Client: The target is a protein-tyrosine-phosphatase from Actinomycetes.

Its sequence is: MSAPPYRISFVCLGNICRSPMAAVVMRSLVADAGLPVQVDSAGTGSWHIGGGANPPAVQALGRRGYDGSTHVARQFGPRDFADYDLVIGLDRHNVADLRRLAPDDEQAAKVVLLRDFDPDAPTEDRDVPDPYGGPDLDFDHALDLVTAACQGLLAQLPVHR

The starting nanobody is: EVQLVESGGGLVQPGRSLTLSCAASGFTSLLARDGWYRQAPGKQRELVAAIIGGTTFYADSVKGRFTISRDNAKNSIYLQMNSLRPEDTALYYCARSENFIGGGDDEVWGQGTQVTVSS

Structure prediction before any mutation:
Amino acid sequence: MSAPPYRISFVCLGNICRSPMAAVVMRSLVADAGLPVQVDSAGTGSWHIGGGANPPAVQALGRRGYDGSTHVARQFGPRDFADYDLVIGLDRHNVADLRRLAPDDEQAAKVVLLRDFDPDAPTEDRDVPDPYGGPDLDFDHALDLVTAACQGLLAQLPVHR
Amino acid sequence: EVQLVESGGGLVQPGRSLTLSCAASGFTSLLARDGWYRQAPGKQRELVAAIIGGTTFYADSVKGRFTISRDNAKNSIYLQMNSLRPEDTALYYCARSENFIGGGDDEVWGQGTQVTVSS
Repeated sequence: MSAPPYRISFVCLGNICRSPMAAVVMRSLVADAGLPVQVDSAGTGSWHIGGGANPPAVQALGRRGYDGSTHVARQFGPRDFADYDLVIGLDRHNVADLRRLAPDDEQAAKVVLLRDFDPDAPTEDRDVPDPYGGPDLDFDHALDLVTAACQGLLAQLPVHR
Repeated sequence: EVQLVESGGGLVQPGRSLTLSCAASGFTSLLARDGWYRQAPGKQRELVAAIIGGTTFYADSVKGRFTISRDNAKNSIYLQMNSLRPEDTALYYCARSENFIGGGDDEVWGQGTQVTVSS
């Protein structure tokens, strides 16, 4: 008997680096756990709509055995909130933009910050830095942060009462 | 099952502060959305503040004056209300909601605690 899916969207600025990496990692984690969780990603901006993930992001994912090559960038709109149980920003600016975009307070209250799920994250710095335009090390760092937070999120998913 | 009991309401003068508490009994999920709502006579219930996994949200009408917090060890949710105004007069409810993997949502409401702001 299949259960209805739980729906998560990861949202960063451009939807080519951080949010695709988070979605790929989380999708793998929930699949390995046998959980019917639907995971996608989007951006608050429109600059990259229709494009693939940034090549360094795909390469960083690939070094860890993930495939980021099928990603297609999209923009998160006000109507999208109704489709998700959680809307997860990669940094505080993503959270602020998403809340501003939400059509009402109930939908805005679905927005959370990814690294709040990382038990080791410092209180004063819970952003995933934007690696765009930086060296491969910045993408590996962002992916480390994303992975730790996604593992924390997985552990807290509301599997059953 | 989860049950929610509010306390801390009362009659206060404008400009004063009040702390509402919500004691939860039963199982607590960290991904549950805990919220404070209020309903004034003749008006629809409105969300005042919410917290999921440490991320807080506030309605514009209370931003900067109210603070929500959650103590997971005590299974309690708090609303610190500062600089109270007559328009904050309402019945205040705490609520917990969670959509579960496997279907269904779970929504639990407290009975409410009255806050009256009047000279």

Consultant: All the structures and binding effects we discuss are computed predictions, not laboratory measurements.

Client: Numbering sequentially along each chain, what does the binder change p.Ile101Leu do?

Consultant: Ile101 in CDR3 lies against the target's Tyr6, Pro36, Val37 and Leu157 through Val159, with a backbone hydrogen bond to Pro158. Predicted binding is weaker with leucine, so the starting design remains the current lead. Leucine reaches target Leu35 but loses Leu157, Val159 and that bond, suggesting that shape matters here as well as hydrophobicity.

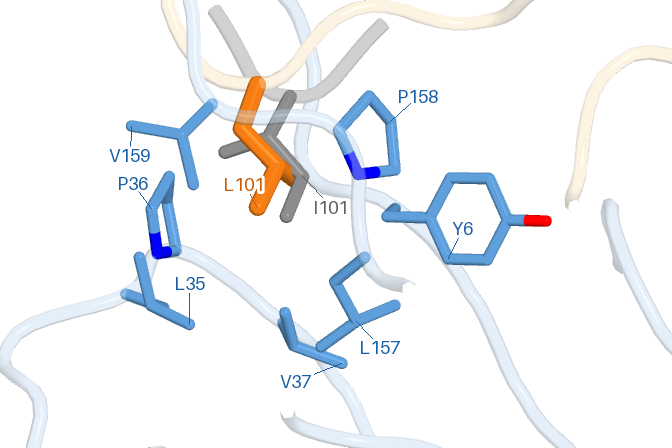
The change p.Ile101Leu, old side chain gray and new orange, with target residues including Tyr6, Val37 and Pro158 in blue. Each close-up shows one of several predicted models, with close polar atoms joined by dashes; the discussion ignores those that don't recur across predictions.

Client: What about its neighbor, p.Phe100Leu?

Consultant: Phe100 rests on the target's Pro158, His160 and Arg161. Predicted binding is about the same, and the change is not kept. Leucine only grazes Pro158, so the ring's contacts apparently contribute little.

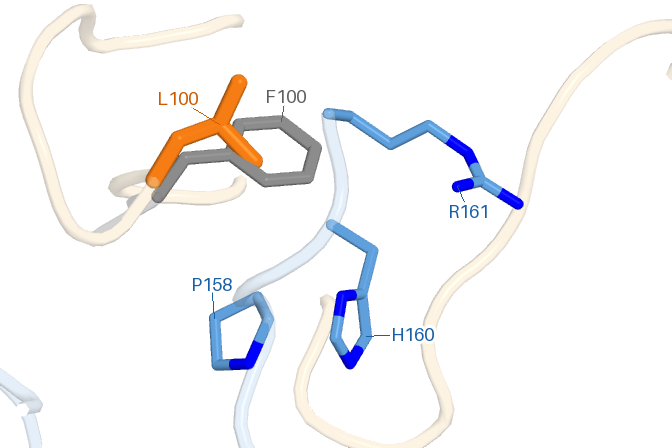
The change p.Phe100Leu beside target Pro158, His160 and Arg161.

Client: How does the mutant with p.Leu31Tyr and p.Thr55Tyr fare?

Consultant: Leu31 in CDR1 sits among target Leu86, Phe117, Leu153, Gln156 and Leu157. Thr55 in CDR2 touches target Val112 and hydrogen-bonds to Asp116 and the Leu113 backbone. The calculation strongly disfavors the pair, which is dropped. The binder can no longer be placed reliably. Bulky rings may crowd either site, but neither change can be blamed alone.

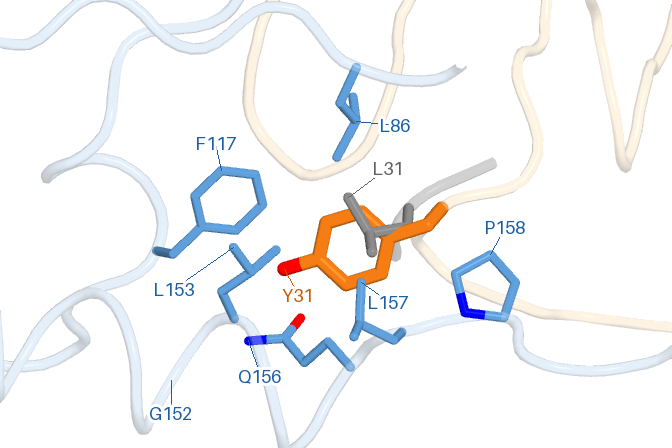
The change p.Leu31Tyr among target residues including Leu86, Phe117 and Leu153.

Client: And p.Arg33Trp?

Consultant: Arg33 in CDR1 forms a salt bridge with target Glu106, hydrogen-bonds to its backbone and touches Ala109. Tryptophan is expected to reduce affinity sharply, so arginine stays. No dependable binding arrangement emerges, probably because a rigid, neutral ring cannot replace arginine's charge and flexible reach.

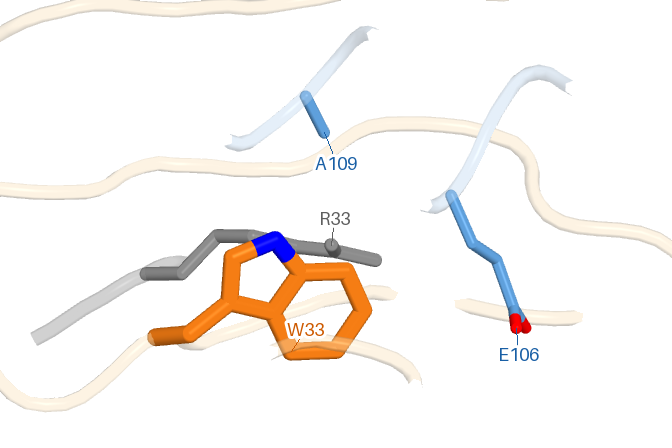
The change p.Arg33Trp with target Glu106 and Ala109.

Client: What happens with p.Leu31Gln plus p.Ile52Thr?

Consultant: Leu31 occupies the largely hydrophobic patch around target Phe117, while Ile52 in CDR2 leans on target Val112. This mutant brings a large predicted loss and is set aside. Its position on the target is uncertain. Both changes put polar groups where hydrocarbon meets hydrocarbon, a plausible cost, though their shares cannot be separated.

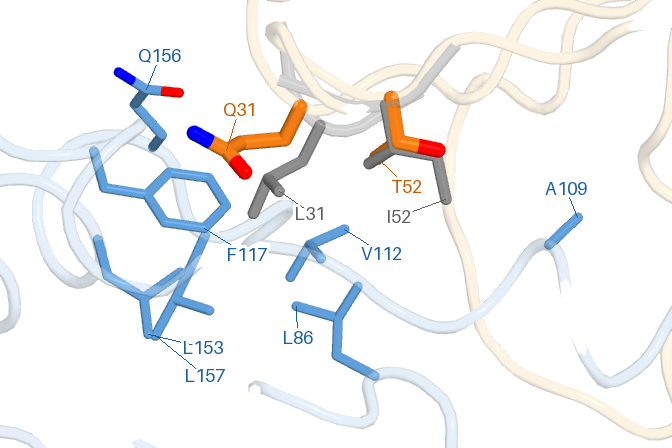
The changes p.Leu31Gln and p.Ile52Thr, laid onto the earlier design's pose, near target Leu86, Val112 and Phe117.

Client: What about p.Arg33Asn with p.Gly53Asn?

Consultant: Arg33 pairs with target Glu106, and Gly53 in CDR2 just brushes target Asp116 and Phe117. Predicted binding is much weaker, and the current lead stands. There is no trustworthy complex to inspect. Like tryptophan, asparagine removes the charge at position 33, but adding a side chain at 53 could also disturb the loop.

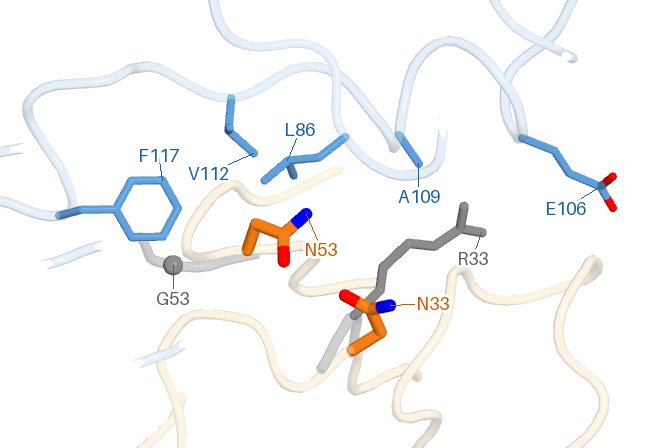
The changes p.Gly53Asn and p.Arg33Asn with target residues including Glu106, Val112 and Phe117.

Client: What does p.Asp106Thr do?

Consultant: The binder's Asp106, in CDR3, has no lasting contact with the target. Threonine is favored by the calculation, and this mutant becomes the current lead. Thr106 makes no lasting contact either, although binder Ile101 now reaches target Leu35. An indirect effect on the loop is possible, but the contacts do not settle the reason.

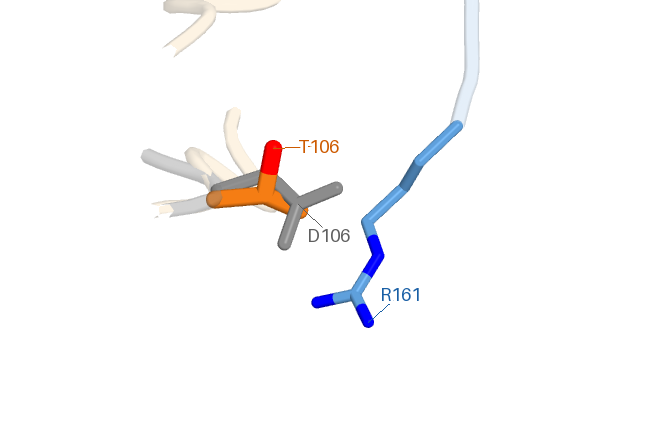
The change p.Asp106Thr with target Arg161.

Client: On that background, how about p.Asn99Lys?

Consultant: Asn99 in CDR3 touches target Tyr6 and hydrogen-bonds to Asp85. Lysine is expected to enhance affinity and joins Thr106 in the current lead. It lies against both target residues and forms a salt bridge with Asp85, while binder Ile101 lets go of Leu35. Pairing opposite charges is the likely benefit.

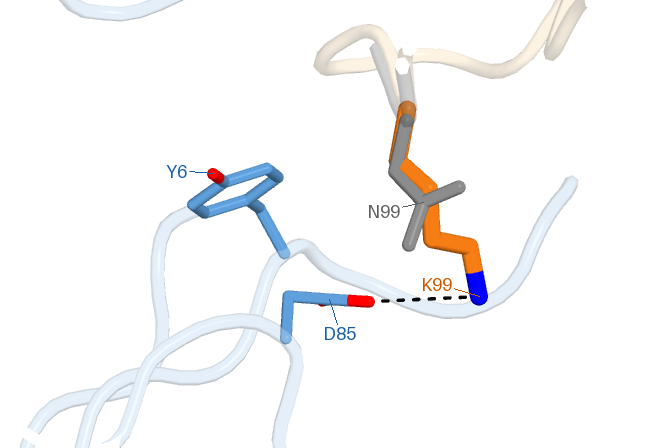
The change p.Asn99Lys beside target Tyr6 and Asp85.

Client: And p.Leu31Glu together with p.Phe57Ile?

Consultant: Leu31 sits in its hydrophobic patch, here also touching target Pro158. Phe57 in CDR2 spreads across target Arg99, Asp105, Ala108 and Ala109. The predicted loss is large, and neither change is kept. The binder finds no convincing placement. Burying a negative charge and removing a broad aromatic face could each be responsible.

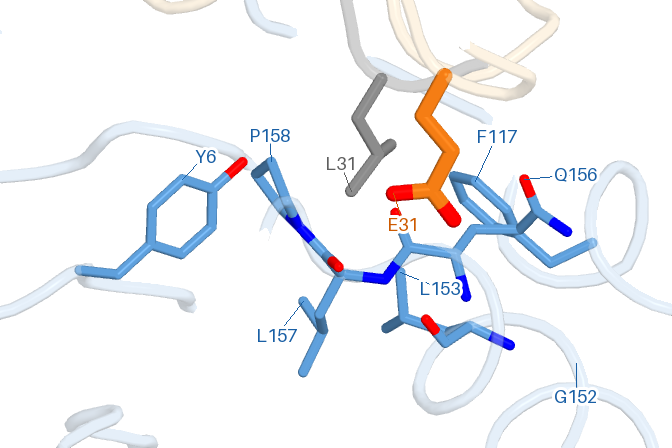
The change p.Leu31Glu, laid onto the earlier design's pose, near target Phe117, Leu153 and Leu157.

Client: What comes of p.Ser29Asn?

Consultant: Ser29 in CDR1 only skims target Gln156 and Pro158. Predicted binding is essentially unchanged, so serine stays. Asparagine settles against Pro158, but that extra contact seems to be worth little.

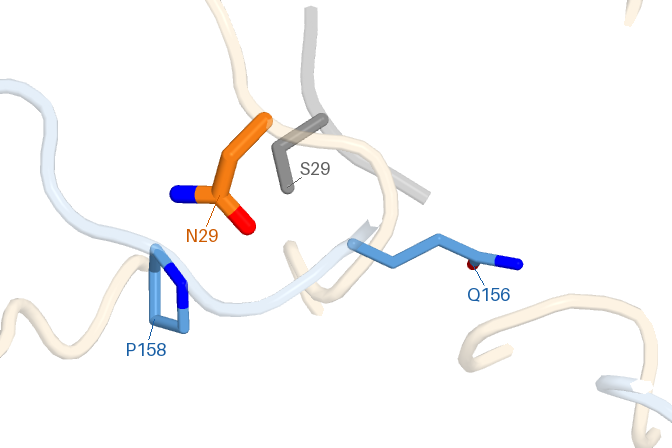
The change p.Ser29Asn near target Gln156 and Pro158.

Client: How about p.Lys99Asp?

Consultant: Lys99 touches target Tyr6 and makes the salt bridge to Asp85. Aspartate is heavily disfavored by the calculation, so lysine is retained. Asp99 still touches both residues, and binder Ile101 regains target Leu35, but two negative charges now sit close together. The predicted order of lysine, then asparagine, then aspartate fits a site governed by the charge of Asp85.

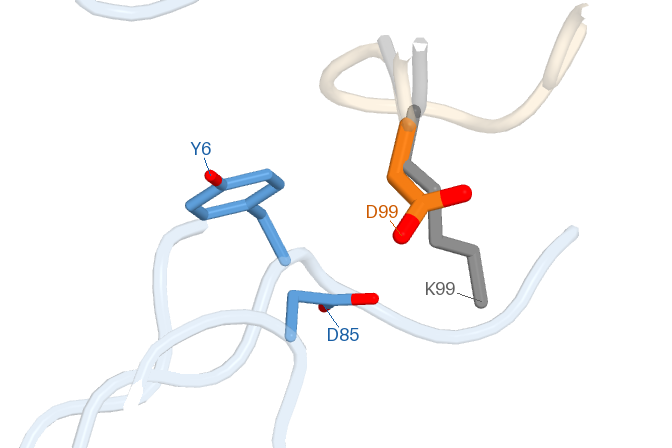
The change p.Lys99Asp beside target Tyr6 and Asp85.

Client: And p.Leu30Ile?

Consultant: Leu30 in CDR1 rests against target Gln156. The calculation has no real preference, and the current lead keeps leucine. Isoleucine makes the same contact, so either shape appears to fit.

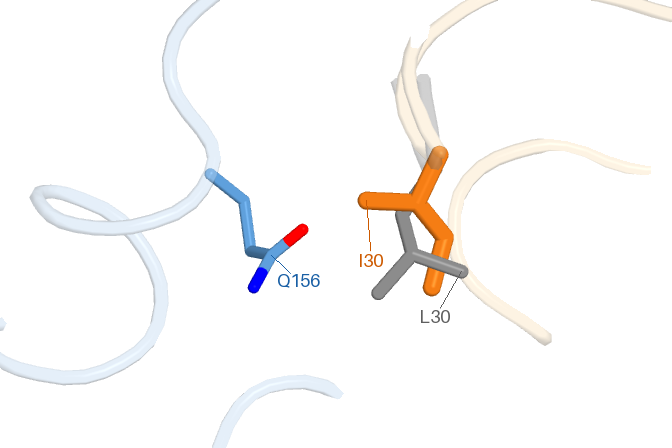
The change p.Leu30Ile next to target Gln156.

Client: What does p.Gly104Arg do?

Consultant: Gly104 in CDR3 makes only glancing contact with target His160. Expected affinity hardly moves, and the change is left out. Arginine finds no consistent partner, so it probably faces solvent.

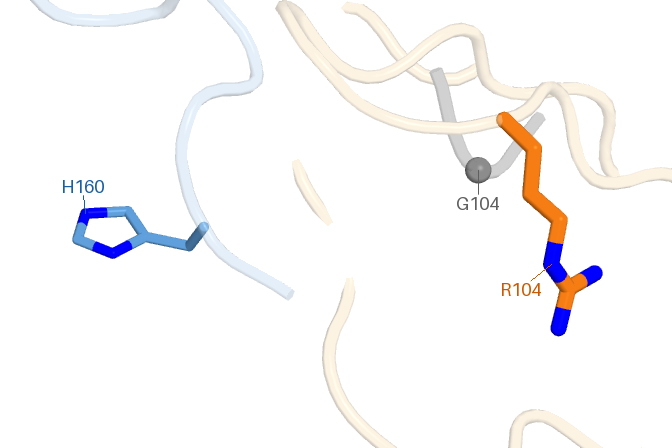
The change p.Gly104Arg with target His160.

Client: What about p.Phe27Tyr?

Consultant: Phe27 in CDR1 has no persistent target contact. There is neither a clear predicted gain nor a loss, and phenylalanine remains. Tyrosine also stays off the target, which presumably leaves its hydroxyl nothing to add.

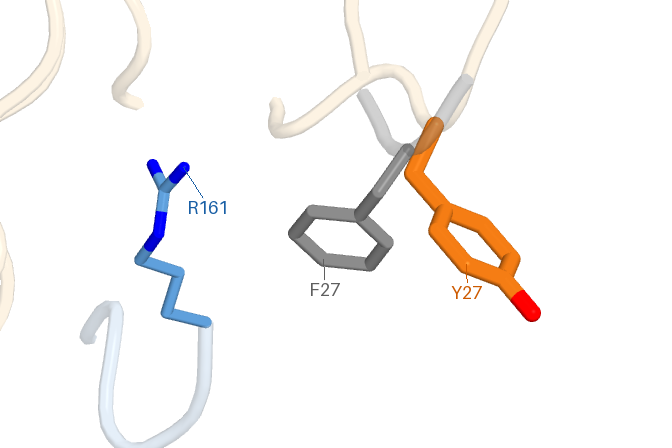
The change p.Phe27Tyr with target Arg161.

Client: How does p.Ser29Gln with p.Asp105Pro fare?

Consultant: Ser29 lightly touches target Gln156 and Pro158, while the binder's Asp105 in CDR3 has no regular partner on the target. Predicted binding is stronger, and both changes enter the current lead. Neither new residue holds a target contact, but others shift. Binder Leu30 moves from target Gln156 to Pro158. Binder Leu31 gains a backbone-to-backbone hydrogen bond with Gln156 while losing Leu86 and Leu157, and binder Ile52 reaches target Lys110. Glutamine might reposition CDR1, or proline might stiffen CDR3, but neither can be credited alone.

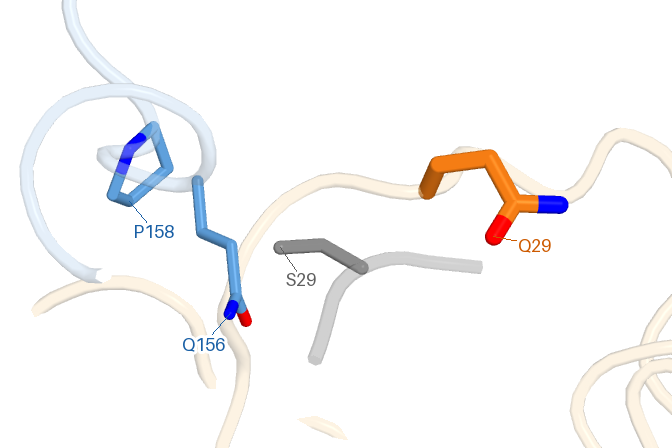
The change p.Ser29Gln with target Gln156 and Pro158.

Client: Which design comes out best overall?

Consultant: The one combining p.Ser29Gln, p.Asn99Lys, p.Asp105Pro and p.Asp106Thr. Its predicted binding is much stronger than the starting design's, and its interface is modelled with confidence.

Its sequence is: EVQLVESGGGLVQPGRSLTLSCAASGFTQLLARDGWYRQAPGKQRELVAAIIGGTTFYADSVKGRFTISRDNAKNSIYLQMNSLRPEDTALYYCARSEKFIGGGPTEVWGQGTQVTVSS

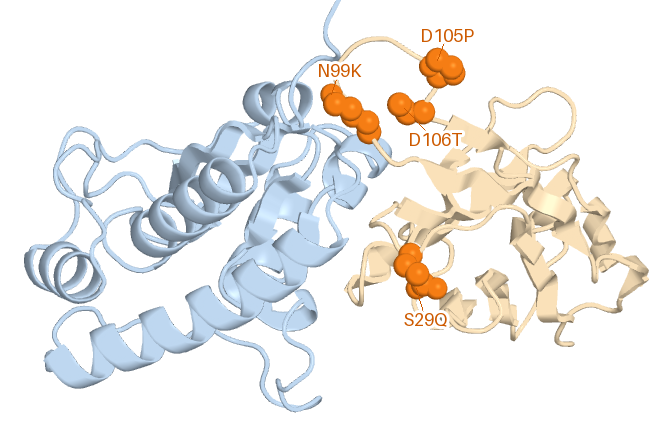
The whole final complex, target pale blue and binder pale orange, with side chains that differ from the start as orange spheres.

Client: So what does this target want from a binder?

Consultant: The predictions favor positive side chains facing two target acids: Arg33 at Glu106, and Lys99 at Asp85. They also favor keeping hydrophobic Leu31 by target Phe117, Ile52 on target Val112, small, hydrogen-bonding Thr55 at target Asp116, and aromatic Phe57 over target Ala108 and Ala109, although that evidence comes only from paired changes. The binder's framework residues Tyr37 and Leu47 meet target Glu106 and Asp105, but no mutant tests them.

In CDR3, isoleucine is favored over leucine at 101 in the starting design. In the final model, however, binder Phe100 and Ile101 lie by target Asp85 rather than Pro158, so their exact partners are less certain. The favored designs also replace the binder's aspartates at 106 and, as part of a pair, 105, for reasons the contacts leave open. The single changes at 27, 29, 30, 100 and 104 make little predicted difference.

Above all, the predictions argue against an acid at 99, against losing Arg33, and against combinations that put a bulky, polar or charged residue at 31 while also altering the CDR2 contacts.